The surface this nanobody covered on bacterial protoporphyrinogen IX dehydrogenase (menaquinone) was a patchwork of helices and loops, with greasy methionine, leucine and isoleucine side chains lying among charged and polar ones. Nothing here was measured in a lab: the structures and the changes in binding were all computed.

The target sequence: MSGTVLVAYASKSGTTTEVARRIGACLREEGLPVEVRRAAEVTSLEGYRAVVLGSAVRMGQWLPEARRFVGRFSEALRERPVAIFTVHLLARENSDESRAQRESYTAPIRACLTPVSEAFFAGRLELARLSFGERFISRMVKAEEVDARDWEAVCAWAREVAARVKG

The starting nanobody, numbered like the target by position along the chain: QVQLVESGGGLVQAGGSLRLSCAASGRTSRINPMGWFRQAPGKEREFVAVVKWSSGPTDYAHSVKGRFTISRDNAKNTVYLQMNSLKPEDTAVYYCAVNVHKSTIDYFGYWGQGTQVTVSS

Co-folded model of the target and the binder:
Amino acid sequence: MSGTVLVAYASKSGTTTEVARRIGACLREEGLPVEVRRAAEVTSLEGYRAVVLGSAVRMGQWLPEARRFVGRFSEALRERPVAIFTVHLLARENSDESRAQRESYTAPIRACLTPVSEAFFAGRLELARLSFGERFISRMVKAEEVDARDWEAVCAWAREVAARVKG
Amino acid sequence: QVQLVESGGGLVQAGGSLRLSCAASGRTSRINPMGWFRQAPGKEREFVAVVKWSSGPTDYAHSVKGRFTISRDNAKNTVYLQMNSLKPEDTAVYYCAVNVHKSTIDYFGYWGQGTQVTVSS
């Protein structure tokens, strides 16, 4: 039961950063020592007993820095509990098709490691934080700003992960 | 739910042409827009072209403008990518993707399986 839990994340708009911080806070409330760090800034997994790894989705994939993190640390990640989370705004239609689409985002990650838990959280759309190409597309579909994050669901999942790390 | 099937990929000499097709089926009345993306080996997936379903505006990545043309056939729920003056740098898996009429950050929530385009020098 010793060692720090790492919450590593990749974020483009800051939405996933806020989710990662909330997960970290909820894990700390469960009595775990936690560090919350950008995946790109992590140079070693030594000292971390477990990893919670998350990313936003862009163009149907986890962000590059999260994918590189998995590639770089694949052996070390397989040696400890890993939970993963995805932040995306695809509405939870709770259908077999929307589940299959969500799972396609993380299938490459799951090919490299077997997470102890996986979650998908809705995110926030802020038009000012979009890239040039994304802004063009958002205007074509008349995208509206929205914050669809469910903080109770985020913390409930973090408590589940805490239980799995402690056991 | 929407299913996407790409076709038309293959091997072509530099300077040549290919036409990709992406047929959409299922609940297609919600599609807007349709687009093409590509991912070269060792590189990140990138935007190539997009067309708005109802009105026809198009846009292109700078690297393909003037060489590639996106078009659609609304009766067939199909989008095409005409690729001319192909270069080795265009070698990639090409993906069709659609938006299903939702205000989401995942503007393209449905993706095809991809079709390989290889341009030899």
């Amino acid at each position: 039961m010793s060692g720090t839990v790492l919450v590593a994340y990749a974020s483009k708009s800051g939405t996933t950063t806020e989710v990662a911080r909330r997960i970290g806070a909820c894990l700390r409330e469960e009595g775990l020592p936690v560090e919350v760090r950008r995946a790109a800034e992590v140079t070693s997994l030594e000292g971390y007993r477990a990893v919670v790894l998350g990313s936003a989705v862009r163009m149907g994939q986890w962000l590059p820095e999260a994918r590189r993190f998995v590639g770089r640390f694949s052996e070390a990640l397989r040696e400890r509990p890993v939970a993963i989370f995805t932040v995306h705004l695809l509405a939870r239609e709770n259908s077999d098709e929307s589940r299959a689409q969500r799972e396609s985002y993380t299938a490459p990650i799951r090919a490299c490691l077997t997470p102890v838990s996986e979650a998908f959280f809705a995110g926030r759309l802020e038009l000012a934080r979009l890239s040039f190409g994304e802004r063009f597309i958002s205007r074509m579909v008349k995208a509206e700003e929205v914050d669809a994050r469910d903080w109770e669901a985020v913390c409930a999942w973090a408590r589940e992960v805490a239980a799995r790390v402690k056991g | 739910q929407v299913q996407l099937v790409e076709s038309g990929g293959g091997l072509v000499q530099a300077g040549g042409s290919l036409r990709l097709s992406c047929a959409a089926s299922g609940r297609t009345s919600r599609i807007n827009p349709m687009g093409w993306f590509r991912q070269a080996p060792g590189k990140e997936r990138e935007f190539v072209a997009v067309v708005k379903w109802s009105s026809g505006p198009t846009d292109y990545a700078h690297s393909v403008k003037g060489r590639f043309t996106i078009s659609r056939d609304n009766a067939k729920n199909t989008v095409y990518l005409q690729m001319n003056s192909l270069k080795p740098e265009d070698t990639a898996v090409y993906y069709c993707a659609v938006n299903v009429h939702k205000s989401t950050i995942d503007y393209f929530g449905y993706w095809g399986q991809g079709t390989q385009v290889t341009v030899s020098s």

In the starting model, the nanobody's framework residues F37, R45 and W111 gathered around target M59. Its first two binding loops, CDR1 and CDR2, rested on the target helix carrying M140. The third, CDR3, spread from that helix to target H88, L89 and Q101. Each mutant was built on the best design so far, called the working design.

What happened to predicted binding with D106->W + F108->Y was that it went down. Binder D106 had hydrogen-bonded to target H88, and binder F108 had leaned on target I137. Both swaps added bulk to CDR3, but the mutant could not be placed reliably on the target, so its contacts offered no explanation.

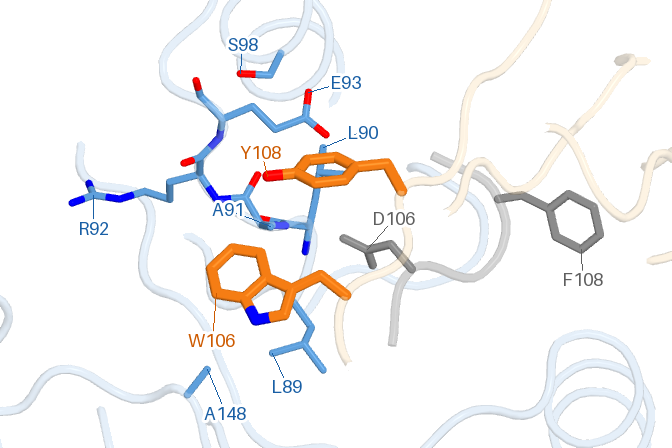
D106->W + F108->Y laid onto the earlier pose, with old side chains in gray, new ones in orange and target residues, including L89, L90 and E93, in blue. Here and below, any dashes link polar atoms that lie close in one sampled model; a bond that most other predictions lack is treated as absent in the text.

Engineered into the working design, P33->W + Y110->W roughly preserved predicted binding. Binder W33 kept the proline's contact with target M140 but not V141, while W110 lay against target E97 and Q101 as the tyrosine had. The nanobody shifted and traded salt bridges elsewhere. With no net gain from the larger rings, the starting design stayed.

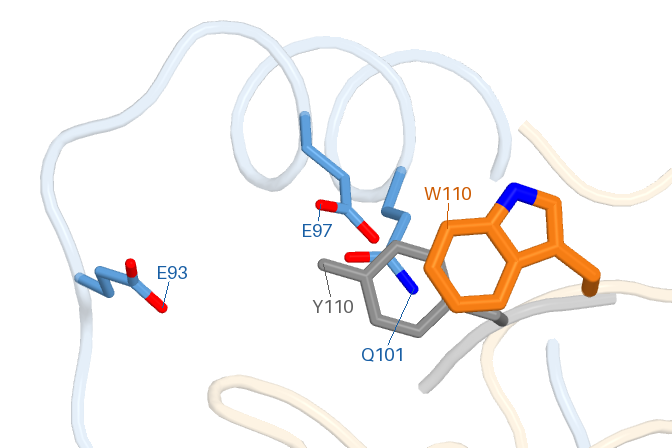
Y110->W beside target E93, E97 and Q101.

For mutant D106->N + G109->S, computed affinity was similar to the working design's. The neutral N106 hydrogen-bonded to target E134 in place of H88. Serine 109 reached target L90 and made a backbone hydrogen bond to target Y105, which the glycine had only grazed. Gains and losses may have balanced, and neither swap was kept.

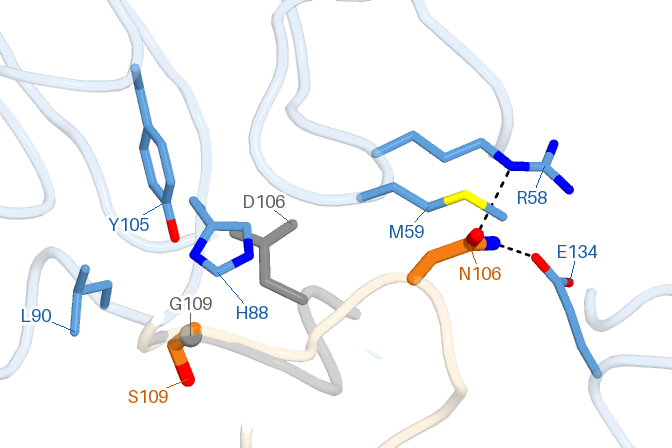
D106->N + G109->S near target H88, L90, Y105 and E134, with the old binder laid onto the new pose.

With K52->S + Y107->Q, predicted binding went up, and this became the working design. Shortening binder K52 gave up a hydrogen bond to the backbone of target M140. Binder Y107 had sat among target L130, I137, V141 and their neighbors, whereas the glutamine went to target H88 and the L89 backbone, forming hydrogen bonds well suited to an amide.

Other parts of CDR3 changed partners too. Binder I105 moved onto target I137, and binder D106 formed a salt bridge with target R58, though it also came near the like-charged target E134. This rearrangement may explain the gain, but the mutant alone could not separate the two swaps.

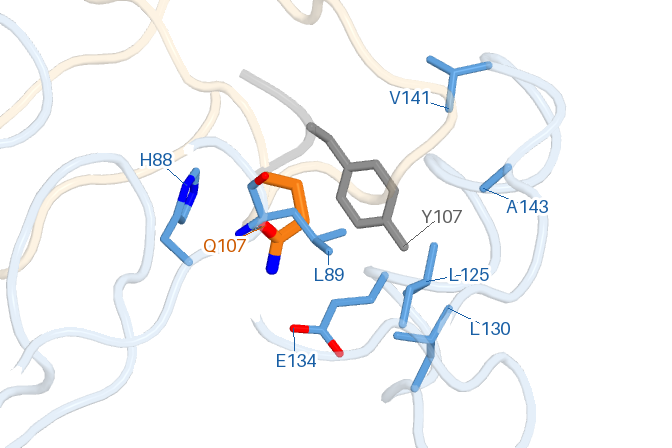
Y107->Q among target H88, L89, L130 and V141.

Introducing P33->N + K102->Y greatly loosened modelled binding. Binder P33 had touched target V141, and the backbone of binder K102 had paired with that of target E144. No trustworthy pose emerged for the mutant, leaving it unclear which swap did the damage.

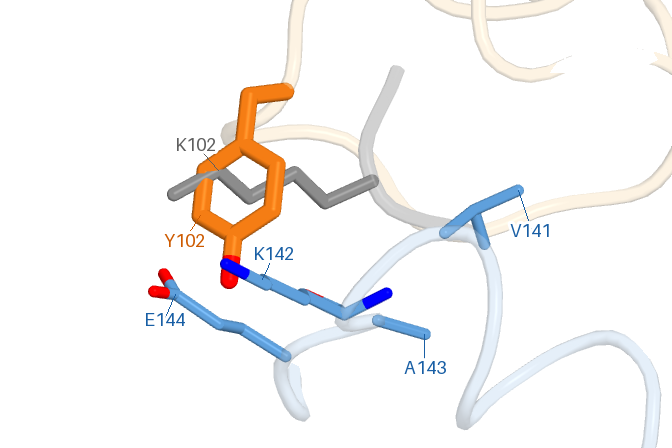
K102->Y laid onto the earlier pose, beside target V141, K142, A143 and E144.

Mutant Q107->T + G109->Y had lower predicted affinity than the working design. The new tyrosine spread over target S98, Q101 and Y105, where glycine had offered just a backbone hydrogen bond. The shorter threonine, however, lost the glutamine's hold on target H88 and L89, and the pose shifted. Covering more surface at one position did not ensure a better fit overall.

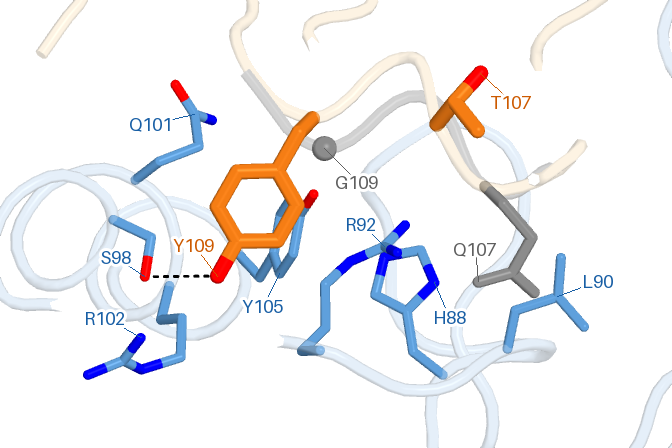
Q107->T + G109->Y with target H88, S98, Q101 and Y105.

Predicted binding with S103->L + I105->V stayed about where it was. Leucine 103 settled against target L89, which the serine had only brushed, and valine 105 kept the isoleucine's contact with target I137. A smaller hydrophobic side chain seemed acceptable there, but the working design was left unchanged.

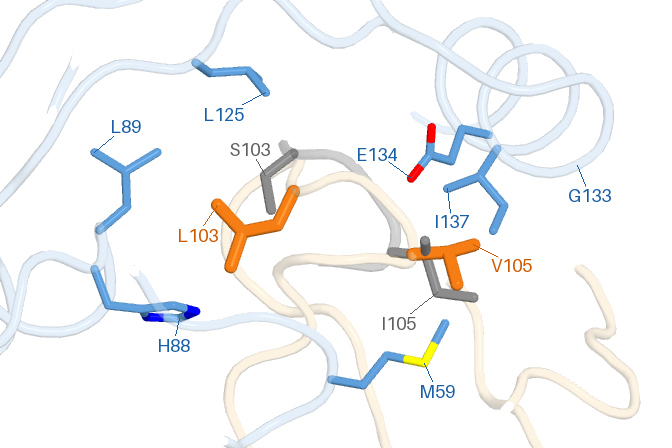
S103->L + I105->V near target L89, L125 and I137.

Built into the working design, S103->G tightened predicted binding and was carried forward. Like the serine before it, the glycine hardly met the target. The gains came from its neighbors: binder H101 reached target L89, T104 reached target S138 and I105 reached target M59, although Q107 lost a hydrogen bond to target H88. Glycine allows backbone shapes that other residues resist, so it may have let the loop settle more comfortably.

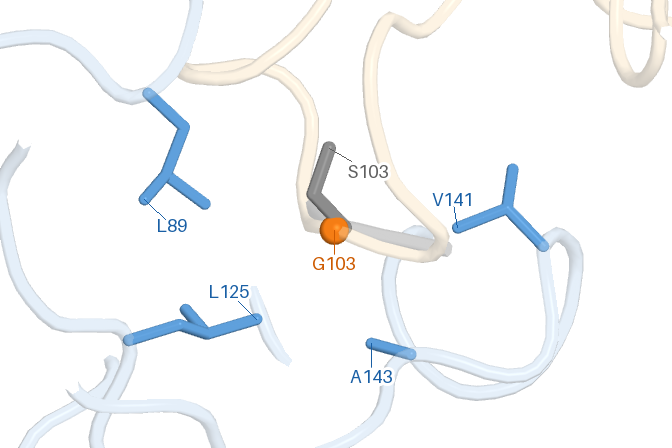
S103->G with target L89, L125, V141 and A143.

For mutant T58->I + Q107->Y, computed affinity was far lower than the working design's. Binder position 58 only skimmed target M140 with either side chain. The tyrosine kept the glutamine's contact with target L89, added target L125 and hydrogen-bonded to the backbone of target R124. These apparently useful contacts did not explain the drop.

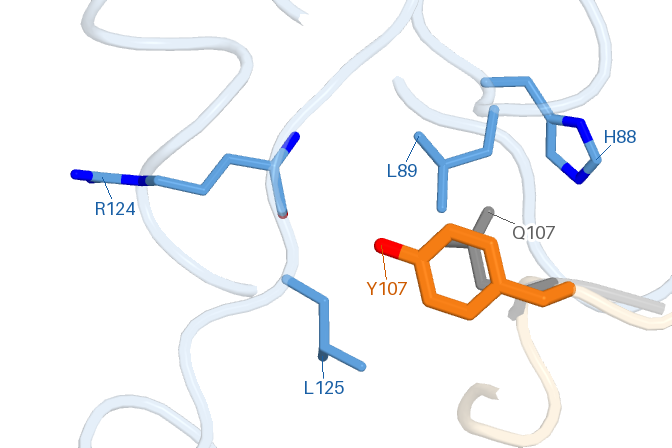
Q107->Y beside target H88, L89, R124 and L125.

What happened with Q107->Y alone was that predicted binding fell steeply. The ring left target L89 for I137, S138, V141 and A143, much the same site it had occupied at the start. The pose shifted, binder H101 came off target L89, and binder K102 lost its salt bridge with target E144. Here the tyrosine was responsible, perhaps because making room for it disturbed the rest of CDR3.

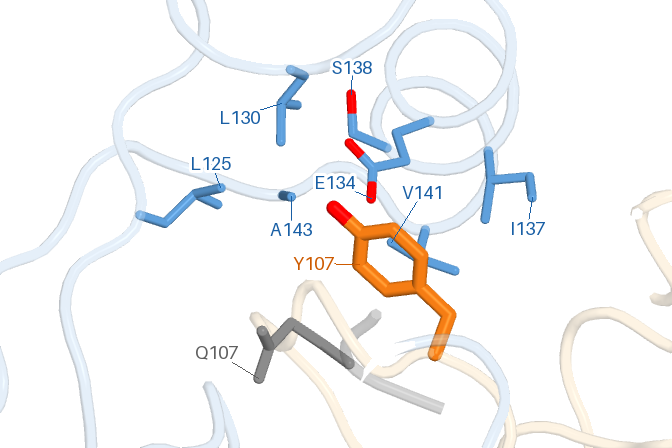
Q107->Y among target I137, S138, V141 and A143.

Engineered into the working design, P57->A + Q107->Y weakened modelled binding by a wide margin. Alanine 57 retained little of the proline's contact with target M140. The tyrosine again moved from target L89 to the helix around I137, and the same contacts of binder H101 and K102 disappeared. Since the tyrosine was costly by itself, this said little about the alanine.

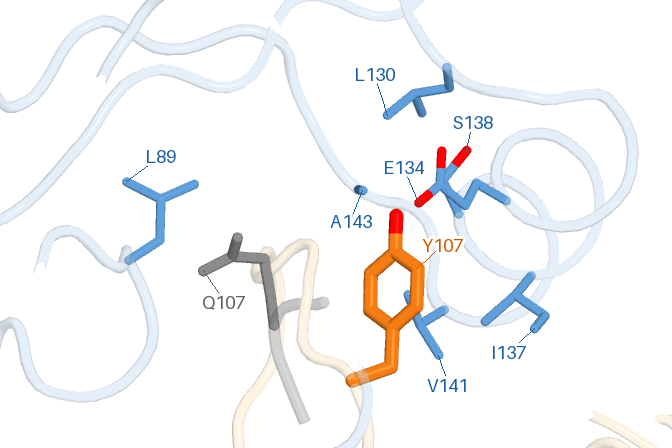
Q107->Y with target L89, I137, S138 and V141.

Mutant D106->Y showed lower predicted affinity than the working design. The aspartate had made a salt bridge with target R58 and a backbone hydrogen bond to target H88, while the tyrosine lay against target V141 and A143. Removing the negative charge should have eased any repulsion from target E134, but that and the new packing apparently did not repay what was lost.

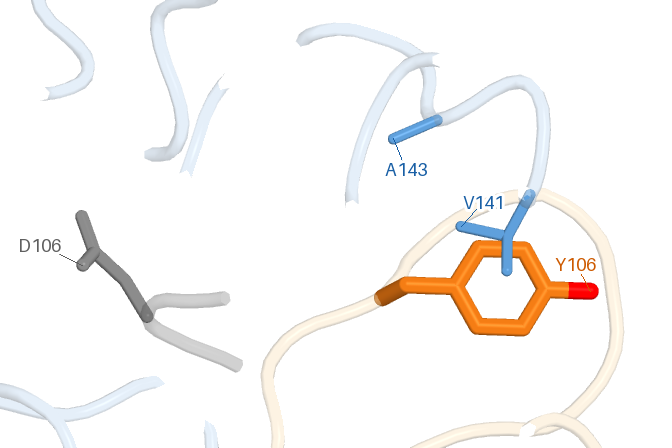
D106->Y beside target V141 and A143, with the old binder laid onto the new pose.

With G103->V + I105->D, computed binding went down. Valine 103 gained a contact with target L89, but position 105 lost its hydrophobic seat on target M59 and I137 and put a negative charge near target E134. The salt bridge from binder K102 to target E144 also went. Charge repulsion, lost packing or a stiffer loop could each have contributed.

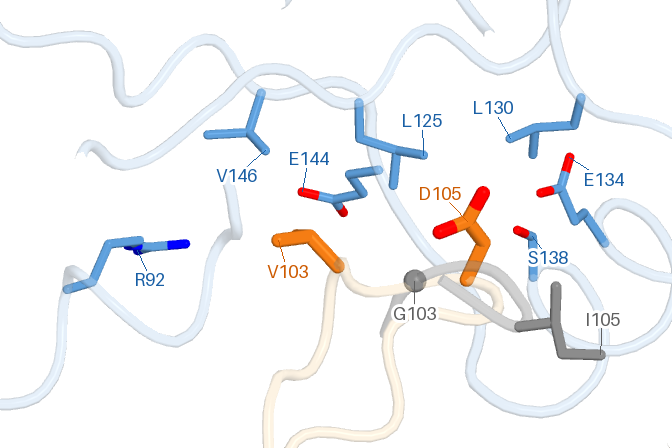
G103->V + I105->D near target L125, E134 and E144, with the old binder laid onto the new pose.

Adding S52->A + S55->R greatly tightened predicted binding, and the mutant became the working design. Neither CDR2 position explained this directly: residue 52 only grazed target M140 before and after, and residue 55 had no lasting partner in either form.

Elsewhere, binder V50 gained packing against target I137 and V141, and binder R45 made a backbone hydrogen bond to target R58, while T104 and I105 in CDR3 gave up some contacts. The pair may have acted indirectly, by changing how CDR2 sat against the helix, and neither swap could be credited alone.

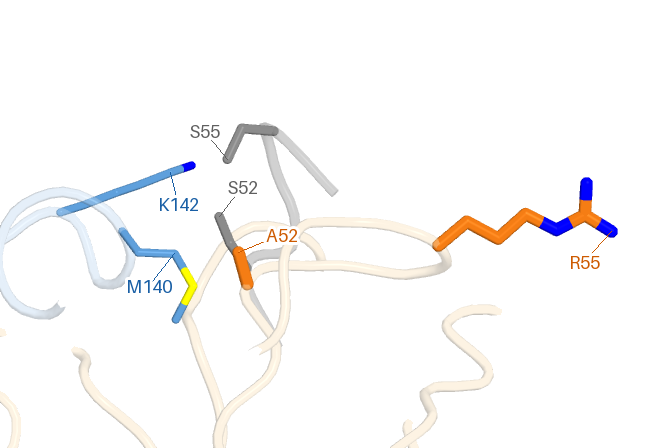
S52->A + S55->R with target M140 and K142.

For mutant T104->L, predicted affinity was much lower than the working design's. The threonine had touched target L125, and the leucine extended that to L130 and S138. Meanwhile, framework residues Q39, R45 and F47 lost contacts with target Q61, R58 and I137, respectively. The larger side chain seemed to improve its own packing at the framework's expense.

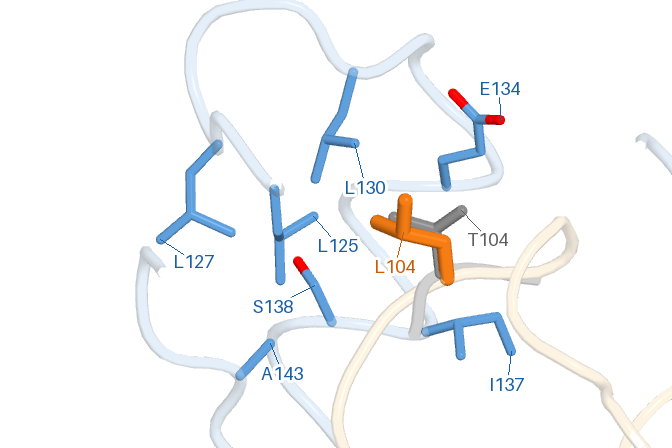
T104->L among target L125, L130 and S138.

What happened to modelled binding with R27->N + G109->R was that it dropped sharply. Binder R27 had been only marginally in touch with target E97, and binder G109 had made a backbone hydrogen bond to target Y105. An arginine may have been hard to fit at 109, but the mutant's placement was too uncertain to tell.

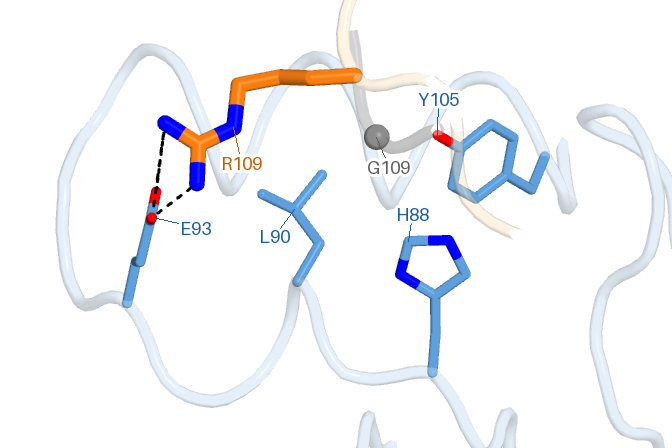
G109->R near target H88, L90, E93 and Y105.

Put into the working design, T58->H + D106->M loosened predicted binding severely. Binder position 58 stayed at the fringe, brushing target F136 instead of M140. Binder D106 had by now been forming salt bridges with target K12 and R58 and pairing its backbone with that of target M59. The uncharged methionine kept none of this and scarcely reached target E134, and the nanobody shifted.

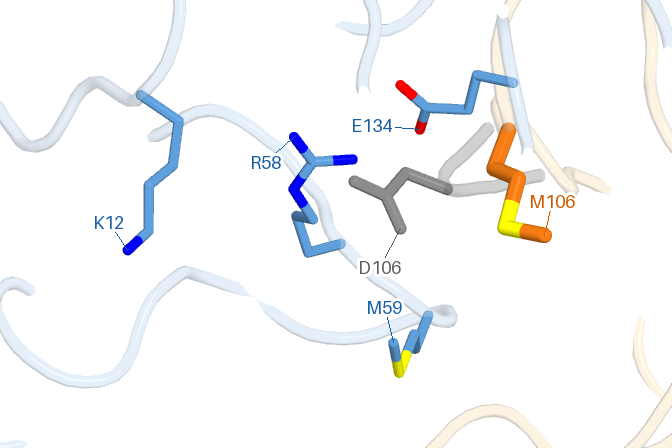
D106->M with target K12, R58, M59 and E134.

Mutant D106->A had far lower computed affinity than the working design. The alanine left target K12, R58 and M59 for I137 and S138, and as the pose moved, binder F47 and V50 lost their grip on target I137. With no second swap and no added bulk to blame, the result suggested that the aspartate's charge pairing helped hold this arrangement in place.

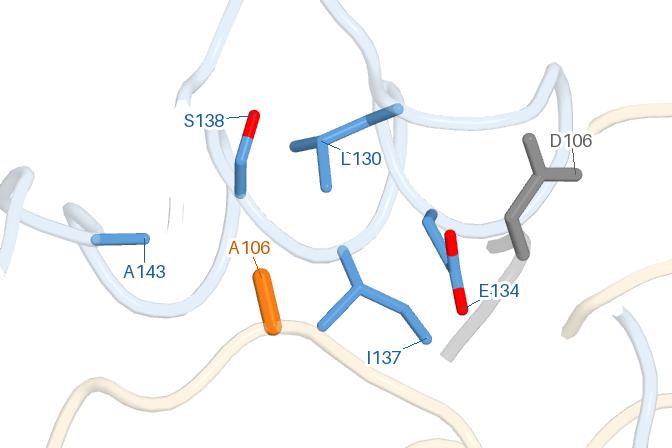
D106->A near target E134, I137 and S138, with the old binder laid onto the new pose.

The best design overall carried K52->A + S55->R + S103->G + Y107->Q, with position 52 having passed through serine. It was predicted to bind far better than the starting nanobody, and its interface was modelled with confidence.

The final sequence: QVQLVESGGGLVQAGGSLRLSCAASGRTSRINPMGWFRQAPGKEREFVAVVAWSRGPTDYAHSVKGRFTISRDNAKNTVYLQMNSLKPEDTAVYYCAVNVHKGTIDQFGYWGQGTQVTVSS

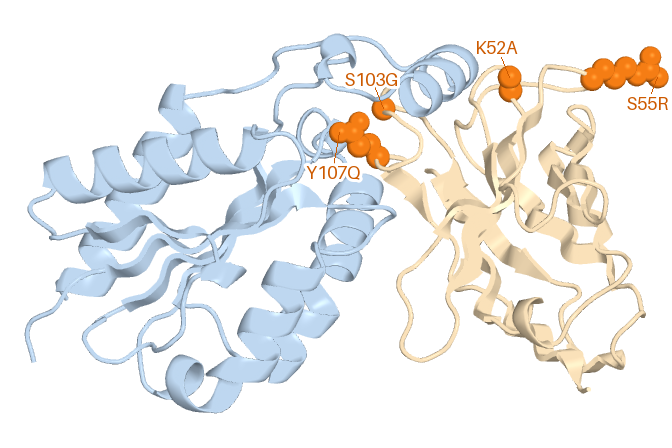
The final complex, with the target in pale blue, the binder in pale orange and side chains that differ from the start as orange spheres.

Against this target, the predictions favored hydrophobic packing supported by well-placed charges. Binder F37, R45 and W111 enclosed target M59, while binder P33, F47, V50, P57, I105 and F108 covered the helix bearing target I137, M140 and V141. Binder H101 and Y110 held the region around target L90 and E93. Salt bridges joined binder E44 to target R67, binder K102 to target E144, and binder D106 to target K12 and R58.

Within CDR3, the predictions favored glycine at 103, threonine over leucine at 104, a hydrophobic side chain at 105, aspartate at 106 and glutamine at 107. Asparagine at 106 was tolerated in a paired swap, but that was before the aspartate's salt bridges had formed. In CDR2, alanine 52 and arginine 55 were favored together, despite hardly meeting the target.

The changes to avoid were removing the charge at 106 once it had partners, restoring tyrosine at 107, enlarging 104 to leucine and, on the weaker evidence of paired swaps, placing an acid at 105 or a large residue at 109. Bigger side chains often gained contacts of their own while others were lost elsewhere, and every predicted improvement came with a closer fit by residues that had not been swapped.